Client: The target is a peptidoglycan recognition protein family protein from Clostridioides. What chemical problem does the site pose?

Consultant: Mixed charge. An acidic loop lies near basic side chains, so a binder must complement both while fitting against a helix. Every structure and outcome here is computed, not measured.

Client: The target sequence is: MVDIIKMLTKKKCYPNKNNAKFIVIHETDNEDKGADAKRHAQALNNGNLEASVHYYVDDKVIYQTLDHKDGAWAVGKSYGTALVAGVTNYNSINIEICVNRDGNYTKARQNAIDLTRKLMKDLNISADKVIRHYDAKKNIVLVRCLIIQNYG

The starting nanobody is: QVQLQESGGGLVQAGDSLRLSCTTSGSTFRIRSRGWFRQAPGEEREFGASIHRNGFINYADSVKGRFTISRDNAKNTVYLQMNSLKAEDTAVYYCAARSRGGGLTAESFEYWGQGTQVTVSS

I number sequentially along each chain, without an antibody scheme. The first variant combines R53K, F56L and G102H. Binder Arg53 forms a salt bridge with target Asp29, Phe56 rests on target Ala35, Arg39 and His40, and Gly102 shares a backbone hydrogen bond with target Lys33. How does it stack up against the start?

Consultant: Behind it in predicted binding. Leu56 keeps the same partners, but Lys53 finds no stable contact, and His102 trades the backbone bond for packing on target Glu31 and Arg101. Either loss could matter. The start remains the running best.

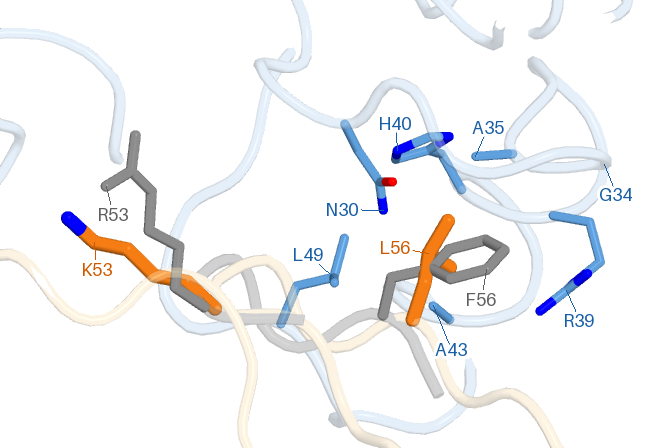
F56L and R53K near target Asn30, Ala35, Arg39 and His40, with old side chains gray, new ones orange and target residues blue. Throughout, dashed lines are the polar contacts of just the one model drawn; a bond that most other predictions lack is treated as absent in the text.

Client: Binder His52 hydrogen-bonds to the backbone of target Asp29 and lies against Asn30. Is H52G an improvement or a regression?

Consultant: A large predicted regression, with no reliable docking. Glycine removes the whole side chain, which probably braces the binder against the acidic loop.

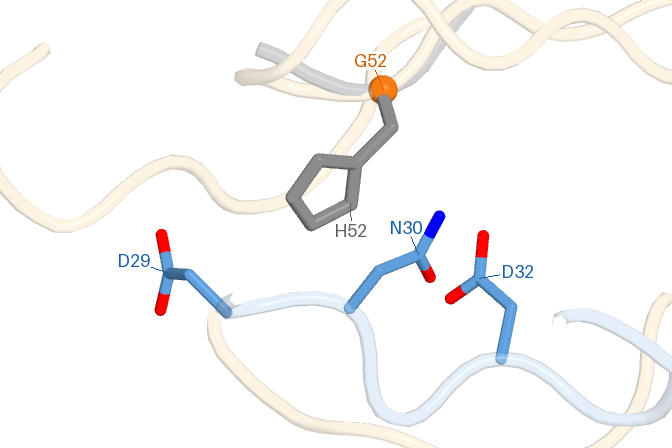
H52G overlaid on the earlier pose, with target Asp29, Asn30 and Asp32.

Client: Back to binder Phe56, on target Ala35, Arg39 and His40. If we make F56Y, do we lose affinity?

Consultant: Yes, predicted affinity falls sharply, and no convincing complex emerges. Tyrosine adds only a hydroxyl, so this spot may have little tolerance for extra length or polarity.

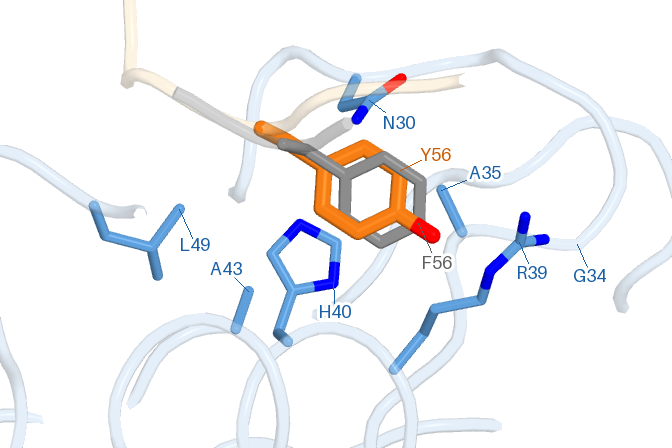
F56Y with target Ala35, Arg39 and His40.

Client: Binder Gly55 only grazes target Asn48 and Leu49. Determine whether binding rises after G55L.

Consultant: No, computed binding falls steeply, and the binder's placement becomes uncertain. Such faint contacts don't explain that. Glycine may allow a backbone turn in CDR2 that other residues resist.

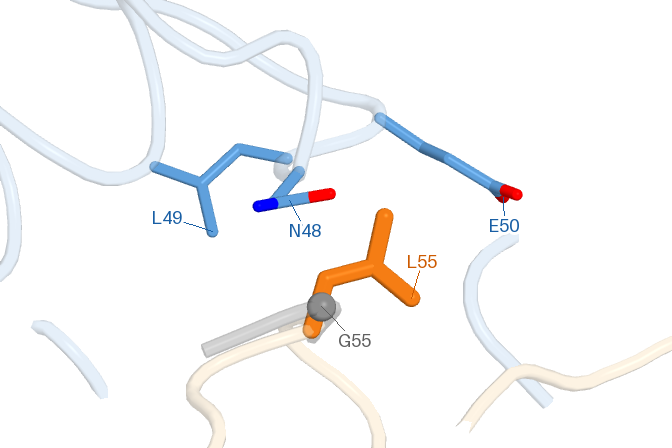
G55L with target Asn48, Leu49 and Glu50.

Client: Next come N54D, F56L and L104F. Binder Asn54 hydrogen-bonds to the backbones of target Thr28 and Glu50, Phe56 sits on Ala35, Arg39 and His40, and Leu104 has no regular partner. Is this variant predicted to strengthen or weaken binding?

Consultant: To strengthen it, so it becomes the running best. Asp54 hydrogen-bonds to target Asn30 and His40, Leu56 covers the same patch as before, and Phe104 settles against target Asp32. The new bonds and packing could both help, but no single mutation can take the credit.

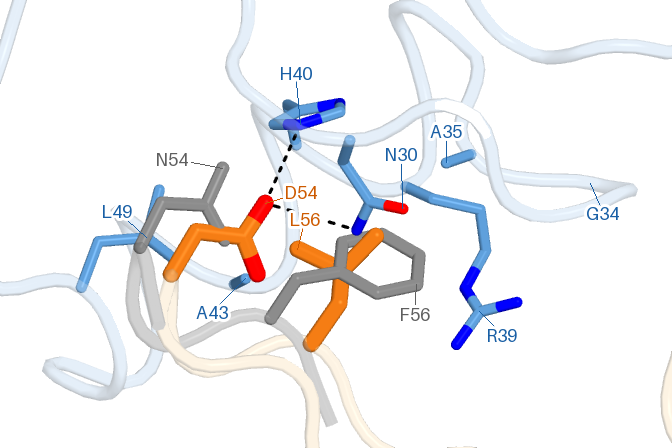
F56L and N54D with target Asn30, Ala35, Arg39 and His40.

Client: Consider G55D, L56Y and I57V. Binder Gly55 brushes target Asn48 and Leu49, Leu56 lies on Ala35, Arg39 and His40, and the Ile57 backbone bonds to target Arg39. How does this compare with the running best?

Consultant: It is predicted to fall behind, and it docks differently. Tyr56 now lies on target Ala51 and Trp73 and hydrogen-bonds to Asn89 and the backbones of Ala74 and Val75. Asp55 just reaches target Ser78, and Val57 skims Trp73. The altered CDR2 probably no longer suits its original site.

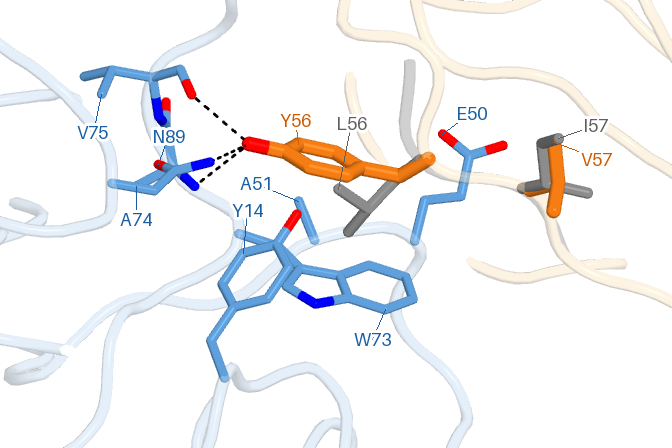
L56Y and I57V, with the old binder overlaid on the new pose, near target Ala51, Trp73, Ala74, Val75 and Asn89.

Client: What about H52D, G55Y and G101L? Binder His52 holds target Asp29 and Asn30, Gly55 is beside Asn48 and Leu49, and the backbone of binder Gly101 bonds to target Arg101. Improvement or regression?

Consultant: A severe regression in the prediction, without a trustworthy pose. Asp52 would bring negative charge to an acidic loop, and two flexible glycines become bulky. Any of these could be responsible.

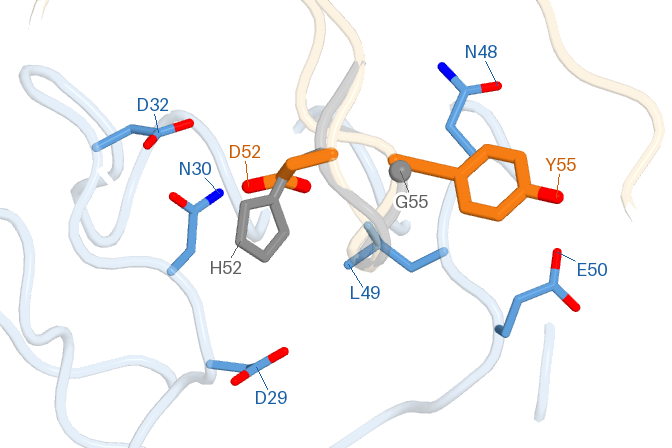
G55Y and H52D overlaid on the earlier pose, with target Asp29, Asn30, Asn48 and Leu49.

Client: Binder Arg32 pairs with target Asp29, Gly101 bonds to target Arg101, and Gly103 lightly touches target Lys33 and Arg101. If we make R32P, G101D and G103N, do we lose affinity?

Consultant: Yes, expected affinity drops a long way. Pro32 gives up the salt bridge, and Asn103 remains marginal. Asp101 lies against target Asn30, Glu31 and Asp32, bonding to the Glu31 backbone but sitting close to both acids. Lost attraction and added repulsion plausibly combine.

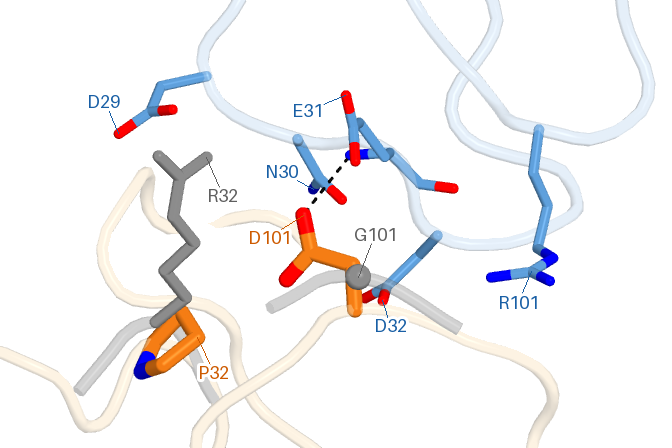
G101D and R32P with target Asp29, Asn30, Glu31, Asp32 and Arg101.

Client: In the running best, binder Ser33 hydrogen-bonds to target Asp32. Does binding rise after S33H?

Consultant: No, modelled binding falls. His33 keeps that bond and adds packing, but binder Gly102 loses its backbone bonds to target Asp32 and Lys33, and binder Asn58 loses its bond to Arg39. The larger ring probably nudges its neighbours out of position.

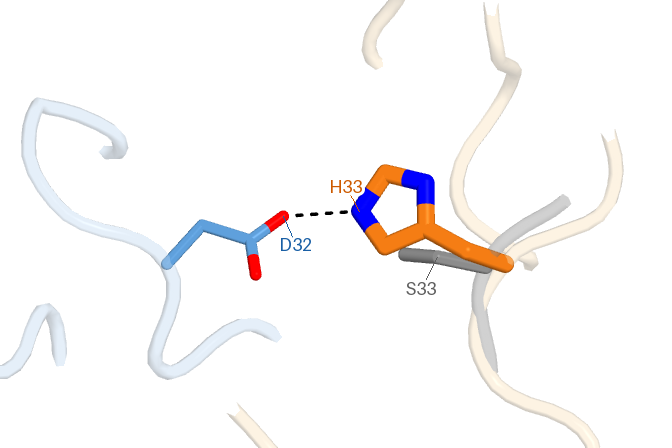
S33H with target Asp32.

Client: Binder Gly103 sits at the fringe of target Lys33 and Arg101. Is G103D predicted to strengthen or weaken binding?

Consultant: To strengthen it, and this variant is the new running best. Asp103 still makes only glancing contact with those residues, so direct contacts don't explain the gain. Longer-range attraction to their positive charges is one possibility.

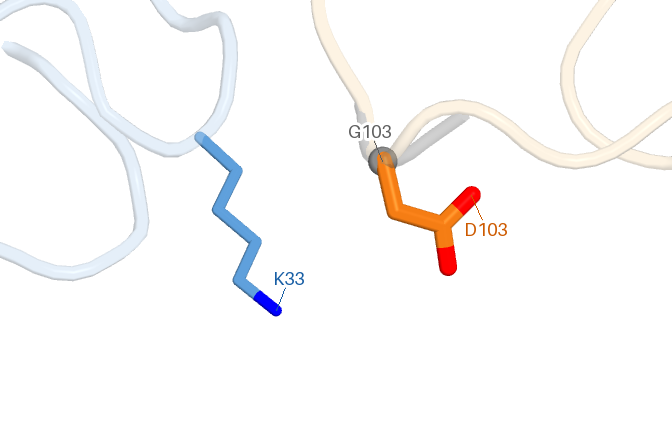
G103D with target Lys33.

Client: Binder Asp54 hydrogen-bonds to target Asn30 and His40 and packs against Asn30. How does D54E stack up?

Consultant: Ahead in predicted binding, so we carry it forward. Glu54 keeps those contacts and adds packing on His40 and a backbone bond with target Glu50. The extra methylene seems to improve the fit, although the carboxylate approaches target Glu96 and binder Arg32 loses a bond to the Asp29 backbone.

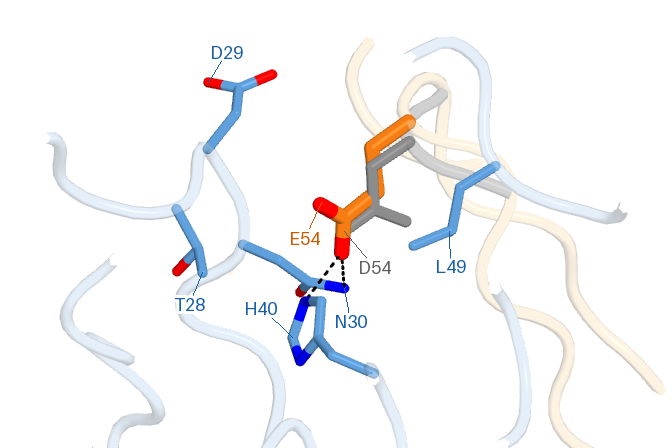
D54E with target Thr28, Asp29, Asn30 and His40.

Client: Take E54N, I57M and S108E. Binder Glu54 engages target Asn30, His40 and Glu50, the Ile57 backbone bonds to Arg39, and Ser108 has no lasting contact. Is that an improvement or a regression?

Consultant: Neither; it is predicted to perform on par, and the running best stands. Asn54 still bonds to Asn30 and His40 but loses the His40 packing and the Glu50 bond. Met57 keeps the backbone bond and reaches target Asn48, while Glu108 forms a salt bridge with target Arg101. Gains and losses may cancel, or all be small.

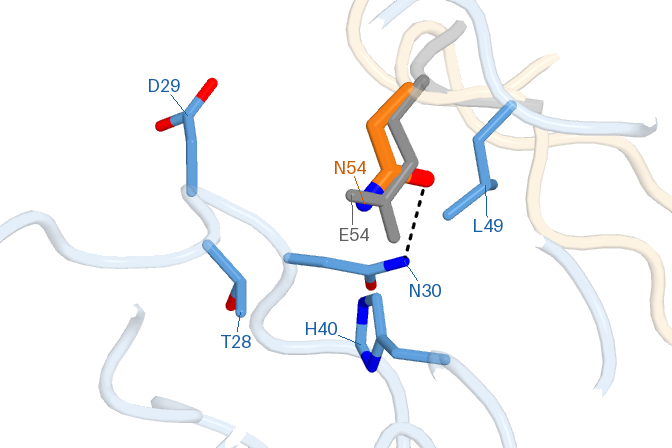
E54N with target Thr28, Asp29, Asn30 and His40.

Client: If we make only S108E, at that unengaged binder serine, do we lose affinity?

Consultant: No, predicted affinity is kept, but with no gain the mutation is left out. The salt bridge to target Arg101 appears again. An exposed ion pair may barely repay the cost of displacing water and ordering two flexible side chains.

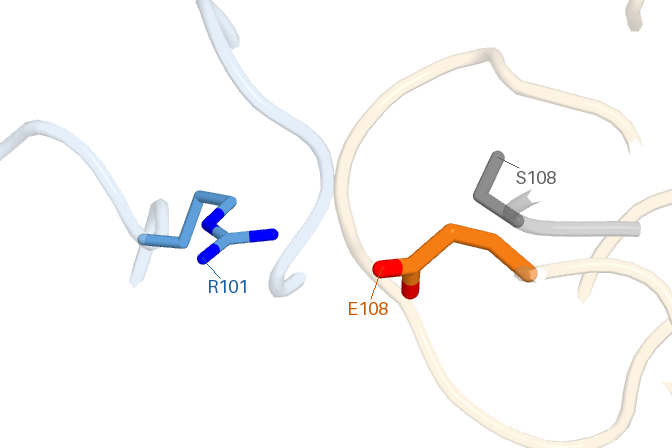
S108E with target Arg101.

Client: Binder Arg32 has its salt bridge with target Asp29. Determine whether binding rises after R32K.

Consultant: No, it stays flat in the prediction, and we keep arginine. Lys32 makes the same bridge, suggesting that positive charge matters more here than the group carrying it.

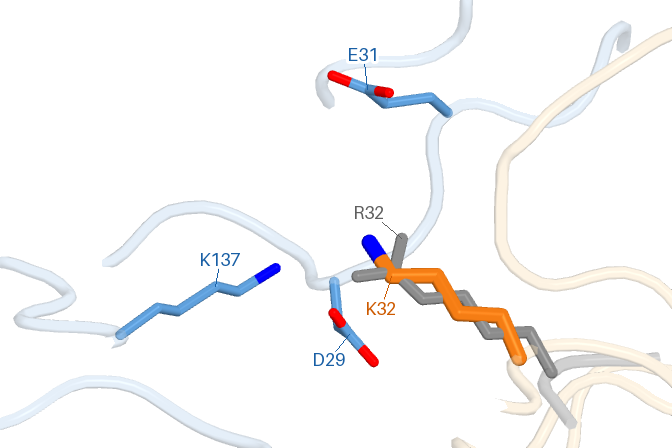
R32K with target Asp29, Glu31 and Lys137.

Client: Binder Leu56 rests on target Ala35, Arg39 and His40. Is L56Y alone predicted to strengthen or weaken binding?

Consultant: To weaken it greatly. Tyr56 keeps all those partners and adds a hydrogen bond to the backbone of target Gly34, so the contacts don't account for the drop. The result does echo F56Y. Since phenylalanine is tolerated, the hydroxyl may be costly to accommodate even when it finds a partner.

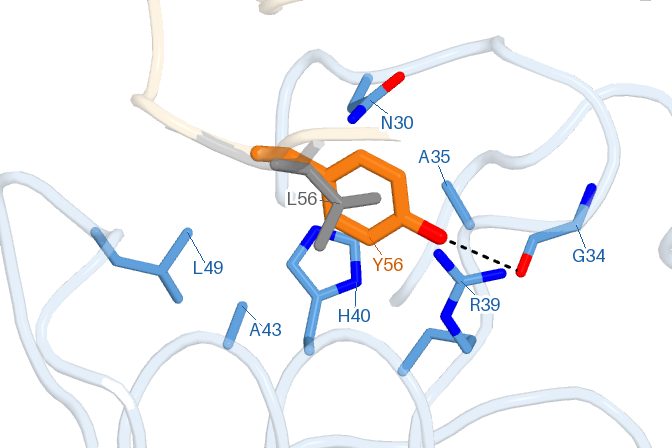
L56Y with target Gly34, Ala35, Arg39 and His40.

Client: Now H52F, E54N and S108E. Binder His52 packs on target Asp29 and Asn30 and bonds to the Asp29 backbone, Glu54 engages Asn30, His40 and Glu50, and Ser108 is free. Where does this stand against the running best?

Consultant: Roughly level in computed binding, so it isn't adopted. Phe52 preserves the packing without the hydrogen bond, and Asn54 bonds to His40 and the Glu50 backbone. Binder Glu108 and Asp103 both pair with target Arg101, while binder Ser33 and Arg53 lose their links to Asp32 and Asp29. A ring at 52 may matter more than its hydrogen bond, though the other mutations could be compensating.

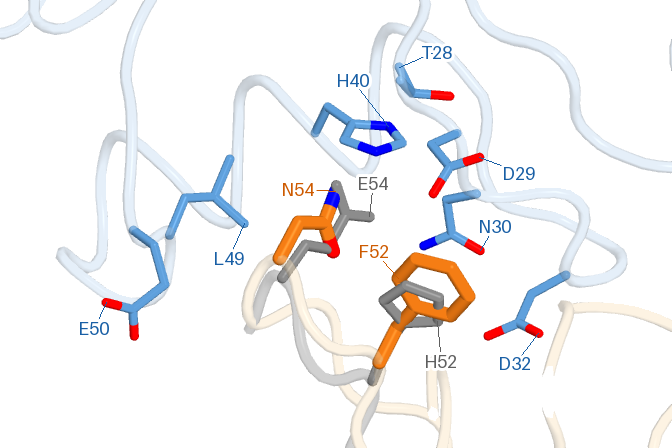
E54N and H52F with target Asp29, Asn30, His40 and Glu50.

Client: Binder Glu54 lies against target Asn30 and His40, bonding to both and to the Glu50 backbone. Is E54Y an improvement or a regression?

Consultant: A major predicted regression. Tyr54 leaves those partners to pack against and bond with target Asp29, and binder Arg53 loses its salt bridge there. The ring is probably too bulky for a niche that accepts asparagine, aspartate and glutamate.

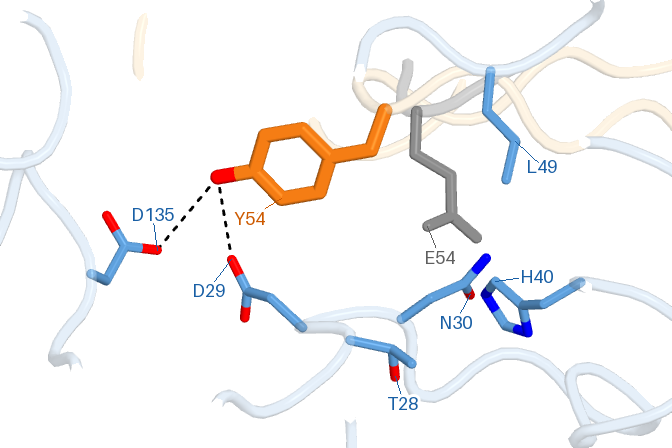
E54Y with target Asp29, Asn30 and His40.

Client: Which design is best overall?

Consultant: The one carrying N54E, F56L, G103D and L104F. It is predicted to bind far better than the start, with a confidently modelled interface in which Asp103 packs against target Lys33.

Its sequence is: QVQLQESGGGLVQAGDSLRLSCTTSGSTFRIRSRGWFRQAPGEEREFGASIHREGLINYADSVKGRFTISRDNAKNTVYLQMNSLKAEDTAVYYCAARSRGGDFTAESFEYWGQGTQVTVSS

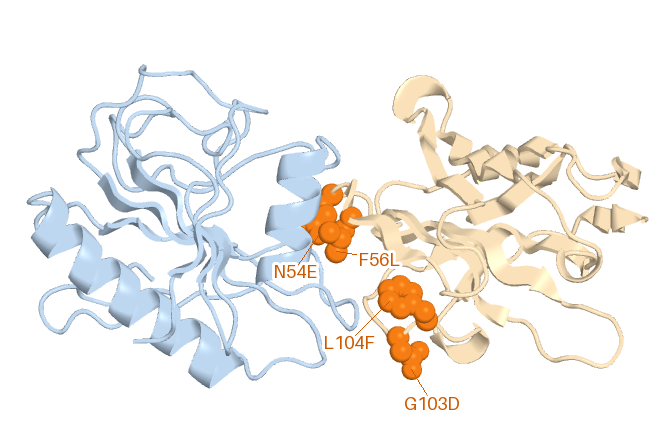
The whole final complex, with the target pale blue, the binder pale orange and side chains that differ from the start as orange spheres.

Client: So what does this target want from a binder?

Consultant: The predictions favor positive charge facing its acids: binder Arg32 or Lys32, together with Arg53, at target Asp29, Arg98 at Asp32, and framework Arg71 at Glu50, though Arg71 and Arg98 are never varied. CDR2 carries much of the interface. It does best with a ring at 52, a polar side chain at 54 that reaches target Asn30 and His40, preferably glutamate, glycine at 55, and a nonpolar residue such as leucine at 56. Binder Ile57 and Asn58 hold target Arg39.

They also favor a small serine at binder 33, aspartate at 103 near target Lys33, and retaining Gly101 and Gly102 for their backbone bonds. Phe104 belongs to the best design, but its own contribution is unknown. Avoid tyrosine at 54 or 56, stripping the side chain from 52, bulk at 33 or 55, and probably acids facing the acidic loop. An extra hydrogen bond or salt bridge does not by itself mean better predicted binding.